# Fitting a helical minibinder to cyclin-dependent kinase 20

This site on cyclin-dependent kinase 20 sets a stretch of greasy helical side chains beside loops rich in charges and backbone polar groups. A binder has to displace water from both kinds of surface and make the exchange worthwhile. Here a 70-residue minibinder is edited by a script, and each candidate is compared with the template, the best design so far. All structures and effects on binding are computed, and none has been checked by experiment.

Target sequence: MDQYSIIGRIGEGAHGIVLKAKNKENDTIVALKKIPLKNLEEGIPCVTLREIKALQQMNNENIVKFYDVFSYGAGVVLVFEYMPTDLSILLRDTENPLTNSQIKAYLIMLLQGVAYCHGLGIMHRDLKPANLLISSSGHLKIADFGQADLCGKERQSYSHQVATR

Starting binder: GMTVEEIVEDFDRRTFEILVSGEPDDVERITKLINEVFAGKTAKTGAKLVIALIKGVNKYFEKLLEKARQ

Predicted complex (target, then binder):
């Protein structure tokens, strides 16, 4: 935590608070997702471990980059690349409406990210415009894997089922 | 023509069929489907279709996951 300078608060959800910060070591801007641990004796909740496991397996241009995880106080902090906006904000902007070409490009990038996750046996399960982050260069990246399911063994079952039909 | 709901249901079904097929060209096939769905649509109608299609993708992935666990 000492490695980061807090710039501001990006948001808050059921899963915790998200802060905009600067990495003091290299001046990069990051998003810090703080997840409180309510039950210290039980340790890290299964849903939090599942999110971390999913994030650690993924490296794709349509998935938000996950840099690090560390403990802090009575919780954990996940470190992500900073994304300045999301699709929900862009879709609500009546002054600068998205063109059909932009909308199609975003949906294609979404499906590319979903296909990547599916190939790893990772199902996001909570896709919504607010979880589709948009970079300054217009790239769509899937975020918030807190509801994700890791079905690697069941992915083998899928392949067997399809082959034996 | 088809309602927005009918278009979303058809997209969800056809997307599911492509993903279940396991063919290596699924991104190309889904891109072609998206181009068909968005043909001739205005930006305002397109925005509604994107929201509906995102919800439909979630629904079909839940079905796919349930089927695999049976």
């Amino acid at each position: 935590m000492d490695q980061y300078s807090i710039i501001g608060r990006i948001g808050e959800g059921a899963h915790g608070i998200v802060l905009k910060a600067k990495n003091k070591e290299n001046d990069t801007i990051v998003a810090l997702k703080k997840i409180p641990l309510k039950n210290l004796e039980e340790g890290i909740p299964c849903v939090t471990l599942r999110e971390i496991k999913a994030l650690q397996q993924m490296n794709n241009e349509n998935i938000v980059k996950f840099y690090d995880v560390f403990s802090y106080g009575a919780g954990v902090v996940l470190v992500f690349e900073y994304m300045p906006t999301d699709l929900s904000i862009l879709l609500r902007d009546t002054e600068n409406p998205l063109t059909n070409s932009q909308i199609k490009a975003y949906l294609i990038m979404l499906l590319q990210g979903v296909a990547y996750c599916h190939g790893l046996g990772i199902m996001h399960r909570d896709l919504k415009p607010a979880n589709l982050l948009i970079s300054s260069s217009g790239h769509l990246k899937i975020a918030d894997f807190g509801q994700a399911d890791l079905c690697g063994k069941e992915r083998q079952s899928y392949s067997h089922q399809v082959a034996t039909r | 023509g088809m309602t927005v709901e009918e278009i979303v249901e058809d997209f969800d079904r056809r997307t599911f069929e492509i993903l279940v097929s396991g063919e290596p060209d699924d991104v190309e096939r889904i891109t072609k489907l998206i181009n068909e769905v968005f043909a001739g649509k205005t930006a305002k109608t397109g925005a509604k279709l994107v929201i509906a299609l995102i919800k439909g993708v979630n629904k079909y992935f839940e079905k796919l996951l349930e089927k695999a666990r049976q």

## Helices 2 and 3 along the interface

The first candidate carries K67→R, near the end of binder helix 3, and computed binding is essentially unchanged. Neither lysine nor arginine keeps a steady hold on the target, and the charge is the same. Binder L65 loses its contact with target C151 at no evident cost. The starting design remains the template.

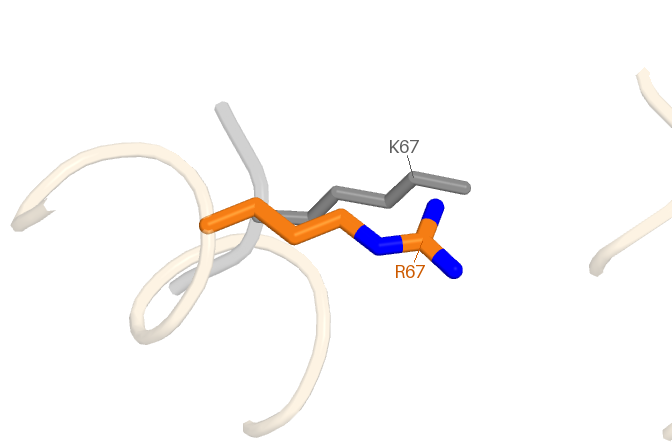
K67→R, with the old side chain in gray and the new in orange; target residues, blue in these close-ups, are too distant to appear here. Only one of the repeated predictions is pictured each time, with dashes for its possible hydrogen bonds; the discussion ignores those that don't recur across predictions.

V50→W, earlier in helix 3, gives a poorer predicted binder. Valine only grazes target L87 and I103, which suggests spare room, but with tryptophan the binder cannot be placed reliably. The indole may be too large for the space, though there are no trustworthy contacts to confirm that.

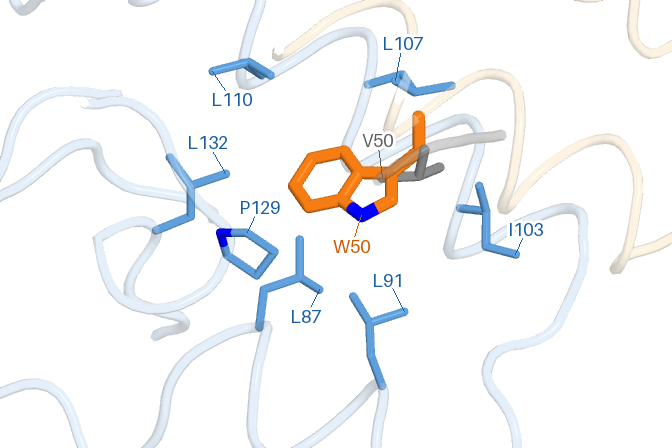
V50→W among target residues including L87, I103, L107 and L132.

With I34→E in helix 2, the modelled interface deteriorates. Isoleucine rests against target K104 and L107, whereas the glutamate version has no dependable pose. One might expect an acid to pair with the lysine, but burying a carboxylate beside leucine probably costs more than that pairing could return.

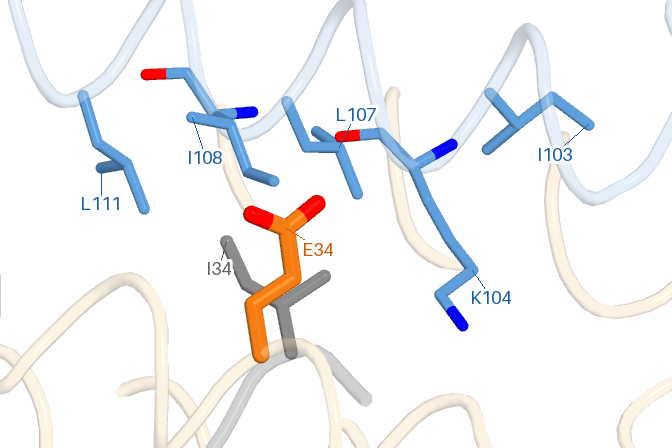
I34→E beside target I103, K104, L107, I108 and L111.

The next candidate combines V50→F + R69→H, both in helix 3, and computed binding goes up sharply. Phenylalanine lies against target L87, I103, Y106 and L107, apparently filling space that valine leaves empty. At the helix tip, histidine gives up arginine's salt bridge to target D149 and finds no steady partner. Binder F11 also replaces I30 against target L111, and the salt bridge from binder E62 to target R125 disappears. The new aromatic packing is an attractive explanation, but this comparison cannot divide the credit. Both edits enter the template.

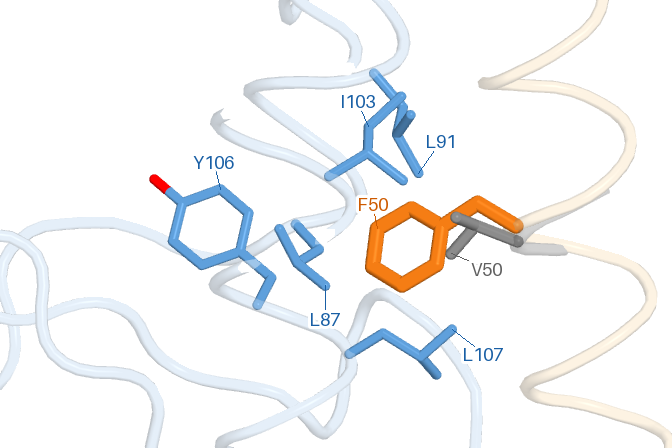
V50→F with target L87, L91, I103, Y106 and L107.

I54→W, one turn along from F50, makes a much poorer predicted binder. Isoleucine nestles against target L127, K128, P129 and L132, and its replacement leaves the binding geometry uncertain. I suspect that this spot is already well filled and cannot take a rigid double ring.

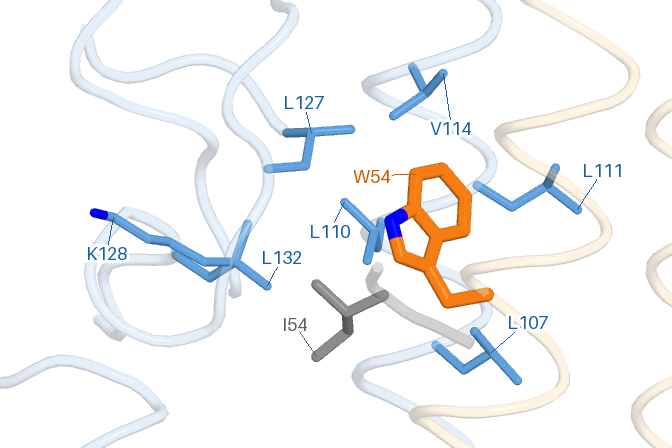
I54→W near target residues including V114, L127, K128 and L132.

## Around the target helix bearing K104, L107 and L111

Computed binding falls steeply with F11→I, in binder helix 1. Phenylalanine reaches target L107 and L111, while the shorter isoleucine makes no lasting contact. Binder V27 and L53 pick up contacts with target Q112 and L107, respectively, without making up the loss. Hydrophobicity alone seems insufficient here, because the side chain must also span the distance.

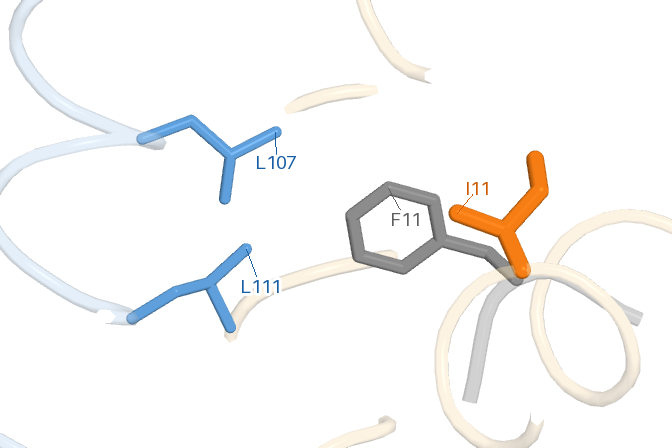
F11→I opposite target L107 and L111.

The modelled interface improves with I30→L in helix 2, and the edit is carried forward. Both isomers only brush target L111, so the direct contact does not explain the gain. Elsewhere, binder L53 settles onto target L107 and binder T31 leaves target I108. Moving the side chain's branch point may let the binder's helices sit a little differently.

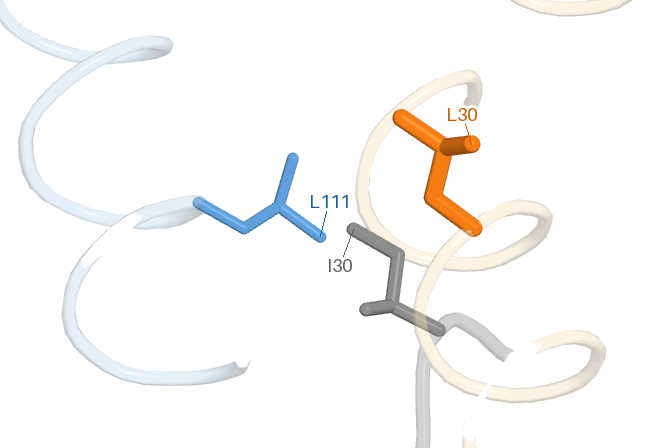
I30→L next to target L111.

N35→Y + A43→T, in helix 2 and at the start of helix 3, yields a far poorer predicted binder. Asparagine's hydrogen bond to target K104 gives way to tyrosine packing against the same lysine. Threonine, like alanine, only skims target N100, and adds a light touch on L98. Packing gained by binder T31 and L65 does not compensate. The lost hydrogen bond is a plausible cause, but so is a β-branched residue in the helix, and neither edit is tested alone.

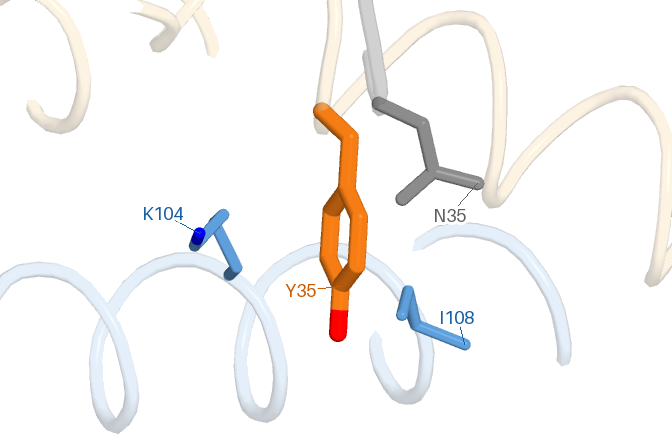
N35→Y with target K104 and I108.

When helix 3 takes L53→F, computed binding goes down. Either side chain lies against target L107, and binder F11, V27 and T31 even gain contacts, so the contacts offer no clear reason. Perhaps the ring fits less comfortably among the binder's own helices. Leucine stays.

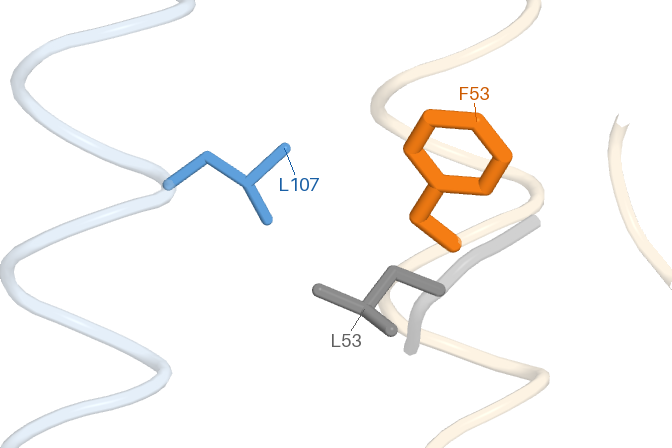
L53→F beside target L107.

## The target's loops and the edges of the site

With N58→I in helix 3, the modelled interface deteriorates badly. Both residues touch target L127, but neighbouring binder I54 loses its packing against target K128 and P129. In the starting model, asparagine also hydrogen-bonds to the L127 backbone, although that bond is not seen in the current template. A small polar amide probably suits this stretch of main chain better than a branched hydrocarbon does.

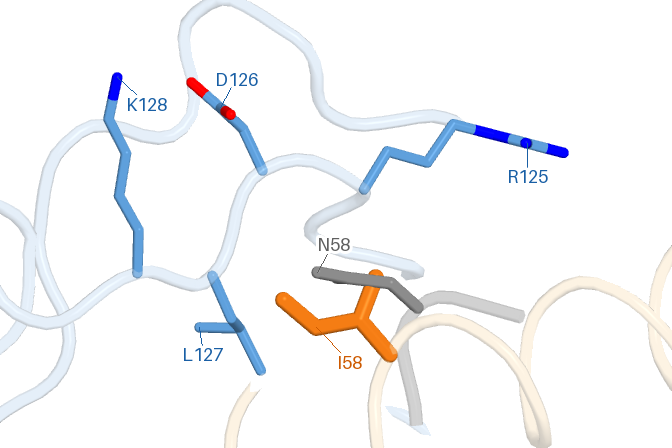
N58→I along target R125, D126, L127 and K128.

K41→G, in the loop between binder helices 2 and 3, sends computed binding far down. Lysine has only a glancing contact with target N100 and glycine has no steady one, while binder I34 and L65 gain packing. That hardly accounts for so large a drop. More likely, glycine loosens a turn that helps position the two helices.

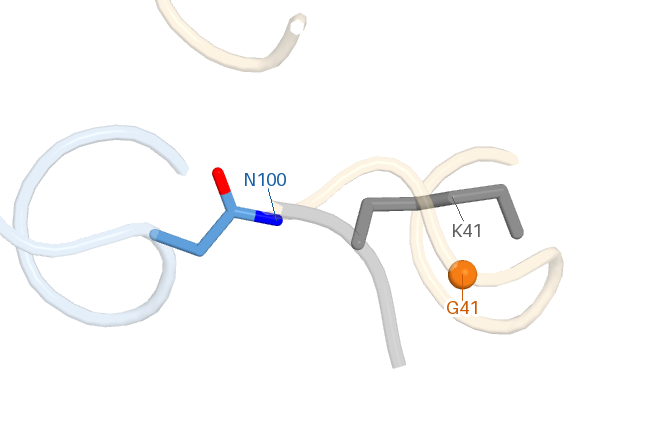
K41→G near target N100.

The candidate with F61→E in helix 3 is a much better predicted binder and becomes the template. Phenylalanine lies against target V114, H118 and M123. Glutamate keeps the packing on H118 and M123 and adds hydrogen bonds to H118 and to the backbone of target H124 and R125. The pose shifts too, bringing binder Y60 onto target H118 and binder L65 onto target R125 and D149. The loop's backbone NH groups seem to offer the carboxylate a ready-made set of donors, which a phenyl ring cannot satisfy in the same way. That may be why glutamate fares so differently here and at position 34.

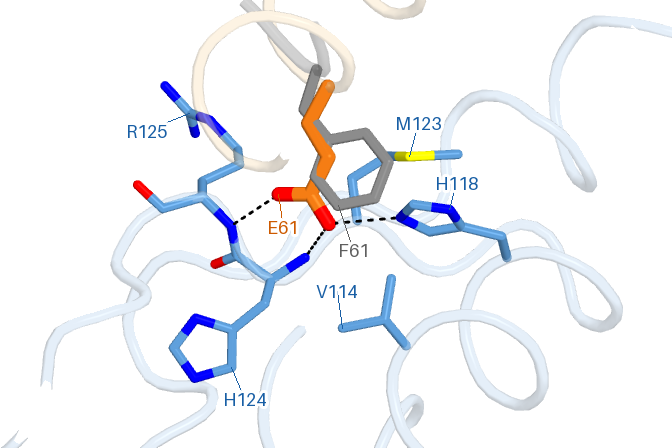
F61→E with target V114, H118, M123, H124 and R125.

H69→R restores the starting residue at the tip of helix 3, and the modelled interface deteriorates markedly. Histidine just reaches target D149. Arginine, which forms a salt bridge with that aspartate in the starting design, now sits close to the positive charge of target R155. Helix 1 gains packing, but binder F38, A43 and F50 lose contacts. Repulsion in the shifted pose is a reasonable inference, so the result need not tell us what histidine contributed when it arrived with F50.

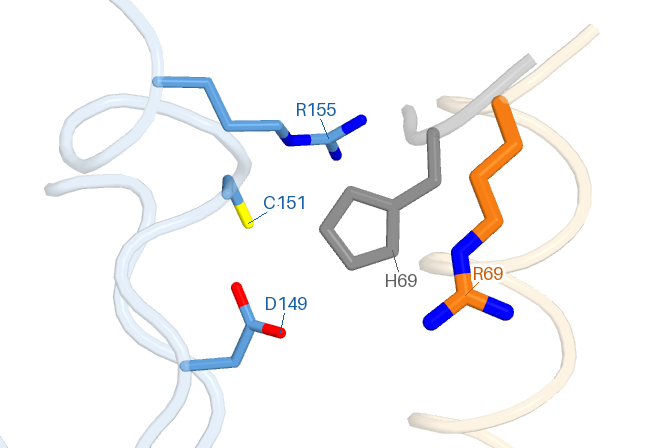
H69→R near target D149, C151 and R155.

## The binder's turn beside target N100

K41→R leaves computed binding about level, and the template keeps lysine. In this pose, both loop residues make a backbone hydrogen bond with target N100. Taken with the glycine result, this suggests that the conformation of the turn matters more than which long basic side chain it carries.

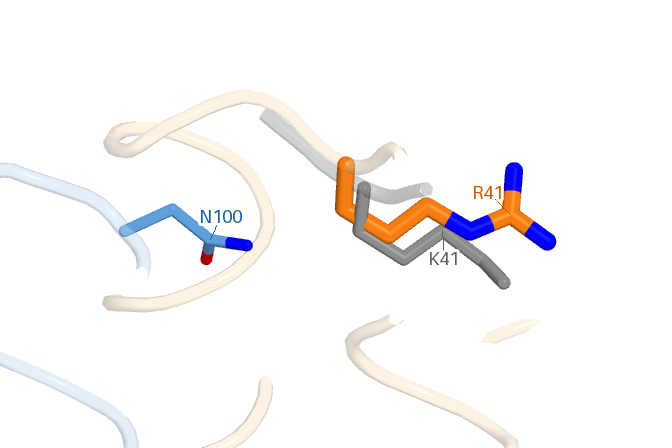
K41→R beside target N100.

G46→I, early in helix 3, produces a poorer predicted binder. Glycine makes only light contact with target N100 and I103, and isoleucine packs against both. However, binder F38 loses its backbone hydrogen bond to N100 and its contact with I103, and binder A43 comes off target T99. The added side chain appears to act as a wedge, gaining contacts at its neighbours' expense.

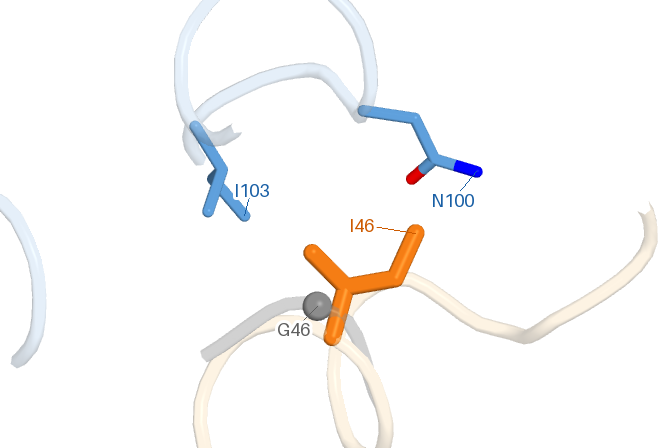
G46→I facing target N100 and I103.

With G46→W at the same position, computed binding drops a long way. Tryptophan covers target N100, I103 and K104, and binder A43 gains a backbone hydrogen bond to N100. Binder F38 again loses its own bond there, along with its packing on both I103 and K104. The larger residue does more damage, consistent with glycine allowing a close approach that F38 depends on.

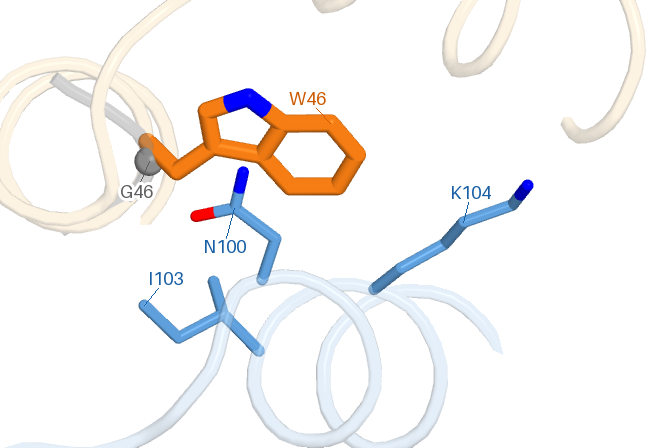
G46→W with target N100, I103 and K104.

## The interface as a whole

The best design overall is the template carrying I30→L + V50→F + F61→E + R69→H. It is a far better predicted binder than the start, and its interface is modelled with confidence.

Final binder: GMTVEEIVEDFDRRTFEILVSGEPDDVERLTKLINEVFAGKTAKTGAKLFIALIKGVNKYEEKLLEKAHQ

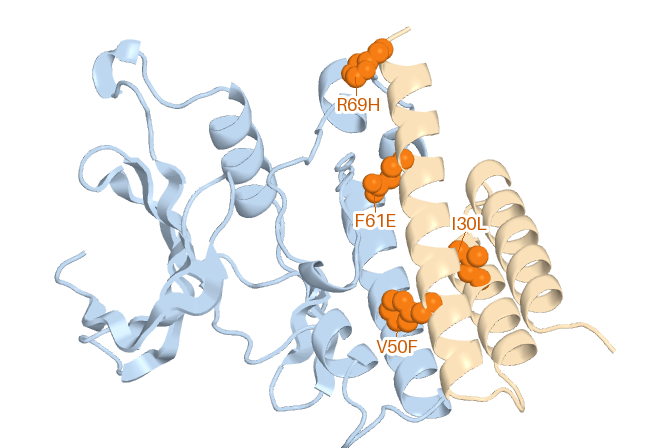
The final complex, with the target in pale blue, the binder in pale orange and the side chains that differ from the start as orange spheres.

The predictions favor a closely fitted hydrophobic centre. Binder I34, F38, F50 and L53 surround target L107, with L30 against target L111, while binder I54 and V57 extend the packing to target L127. Phenylalanine fits at binder position 50, although it is tested only alongside another edit. Leucine is preferred to the alternatives tried at 30 and 53. Position 11 does better with phenylalanine than isoleucine, even though it is not a steady contact in the final model.

Toward the edges, the models favor polar groups with definite partners. The clearest case is binder E61 against target H118 and the H124–R125 backbone. Binder N58 bonds to the backbone of target L127, and binder N35 to target K104. Near target N100, the preferred arrangement has lysine or arginine at binder position 41 and glycine at 46.

Predicted binding suffers with tryptophan at binder position 50 or 54, an acid at 34, isoleucine at 58, glycine at 41, added bulk at 46, or arginine at 69 when it lies beside target R155. On this surface, a new contact seems to help only if the surrounding packing and hydrogen bonds can accommodate it.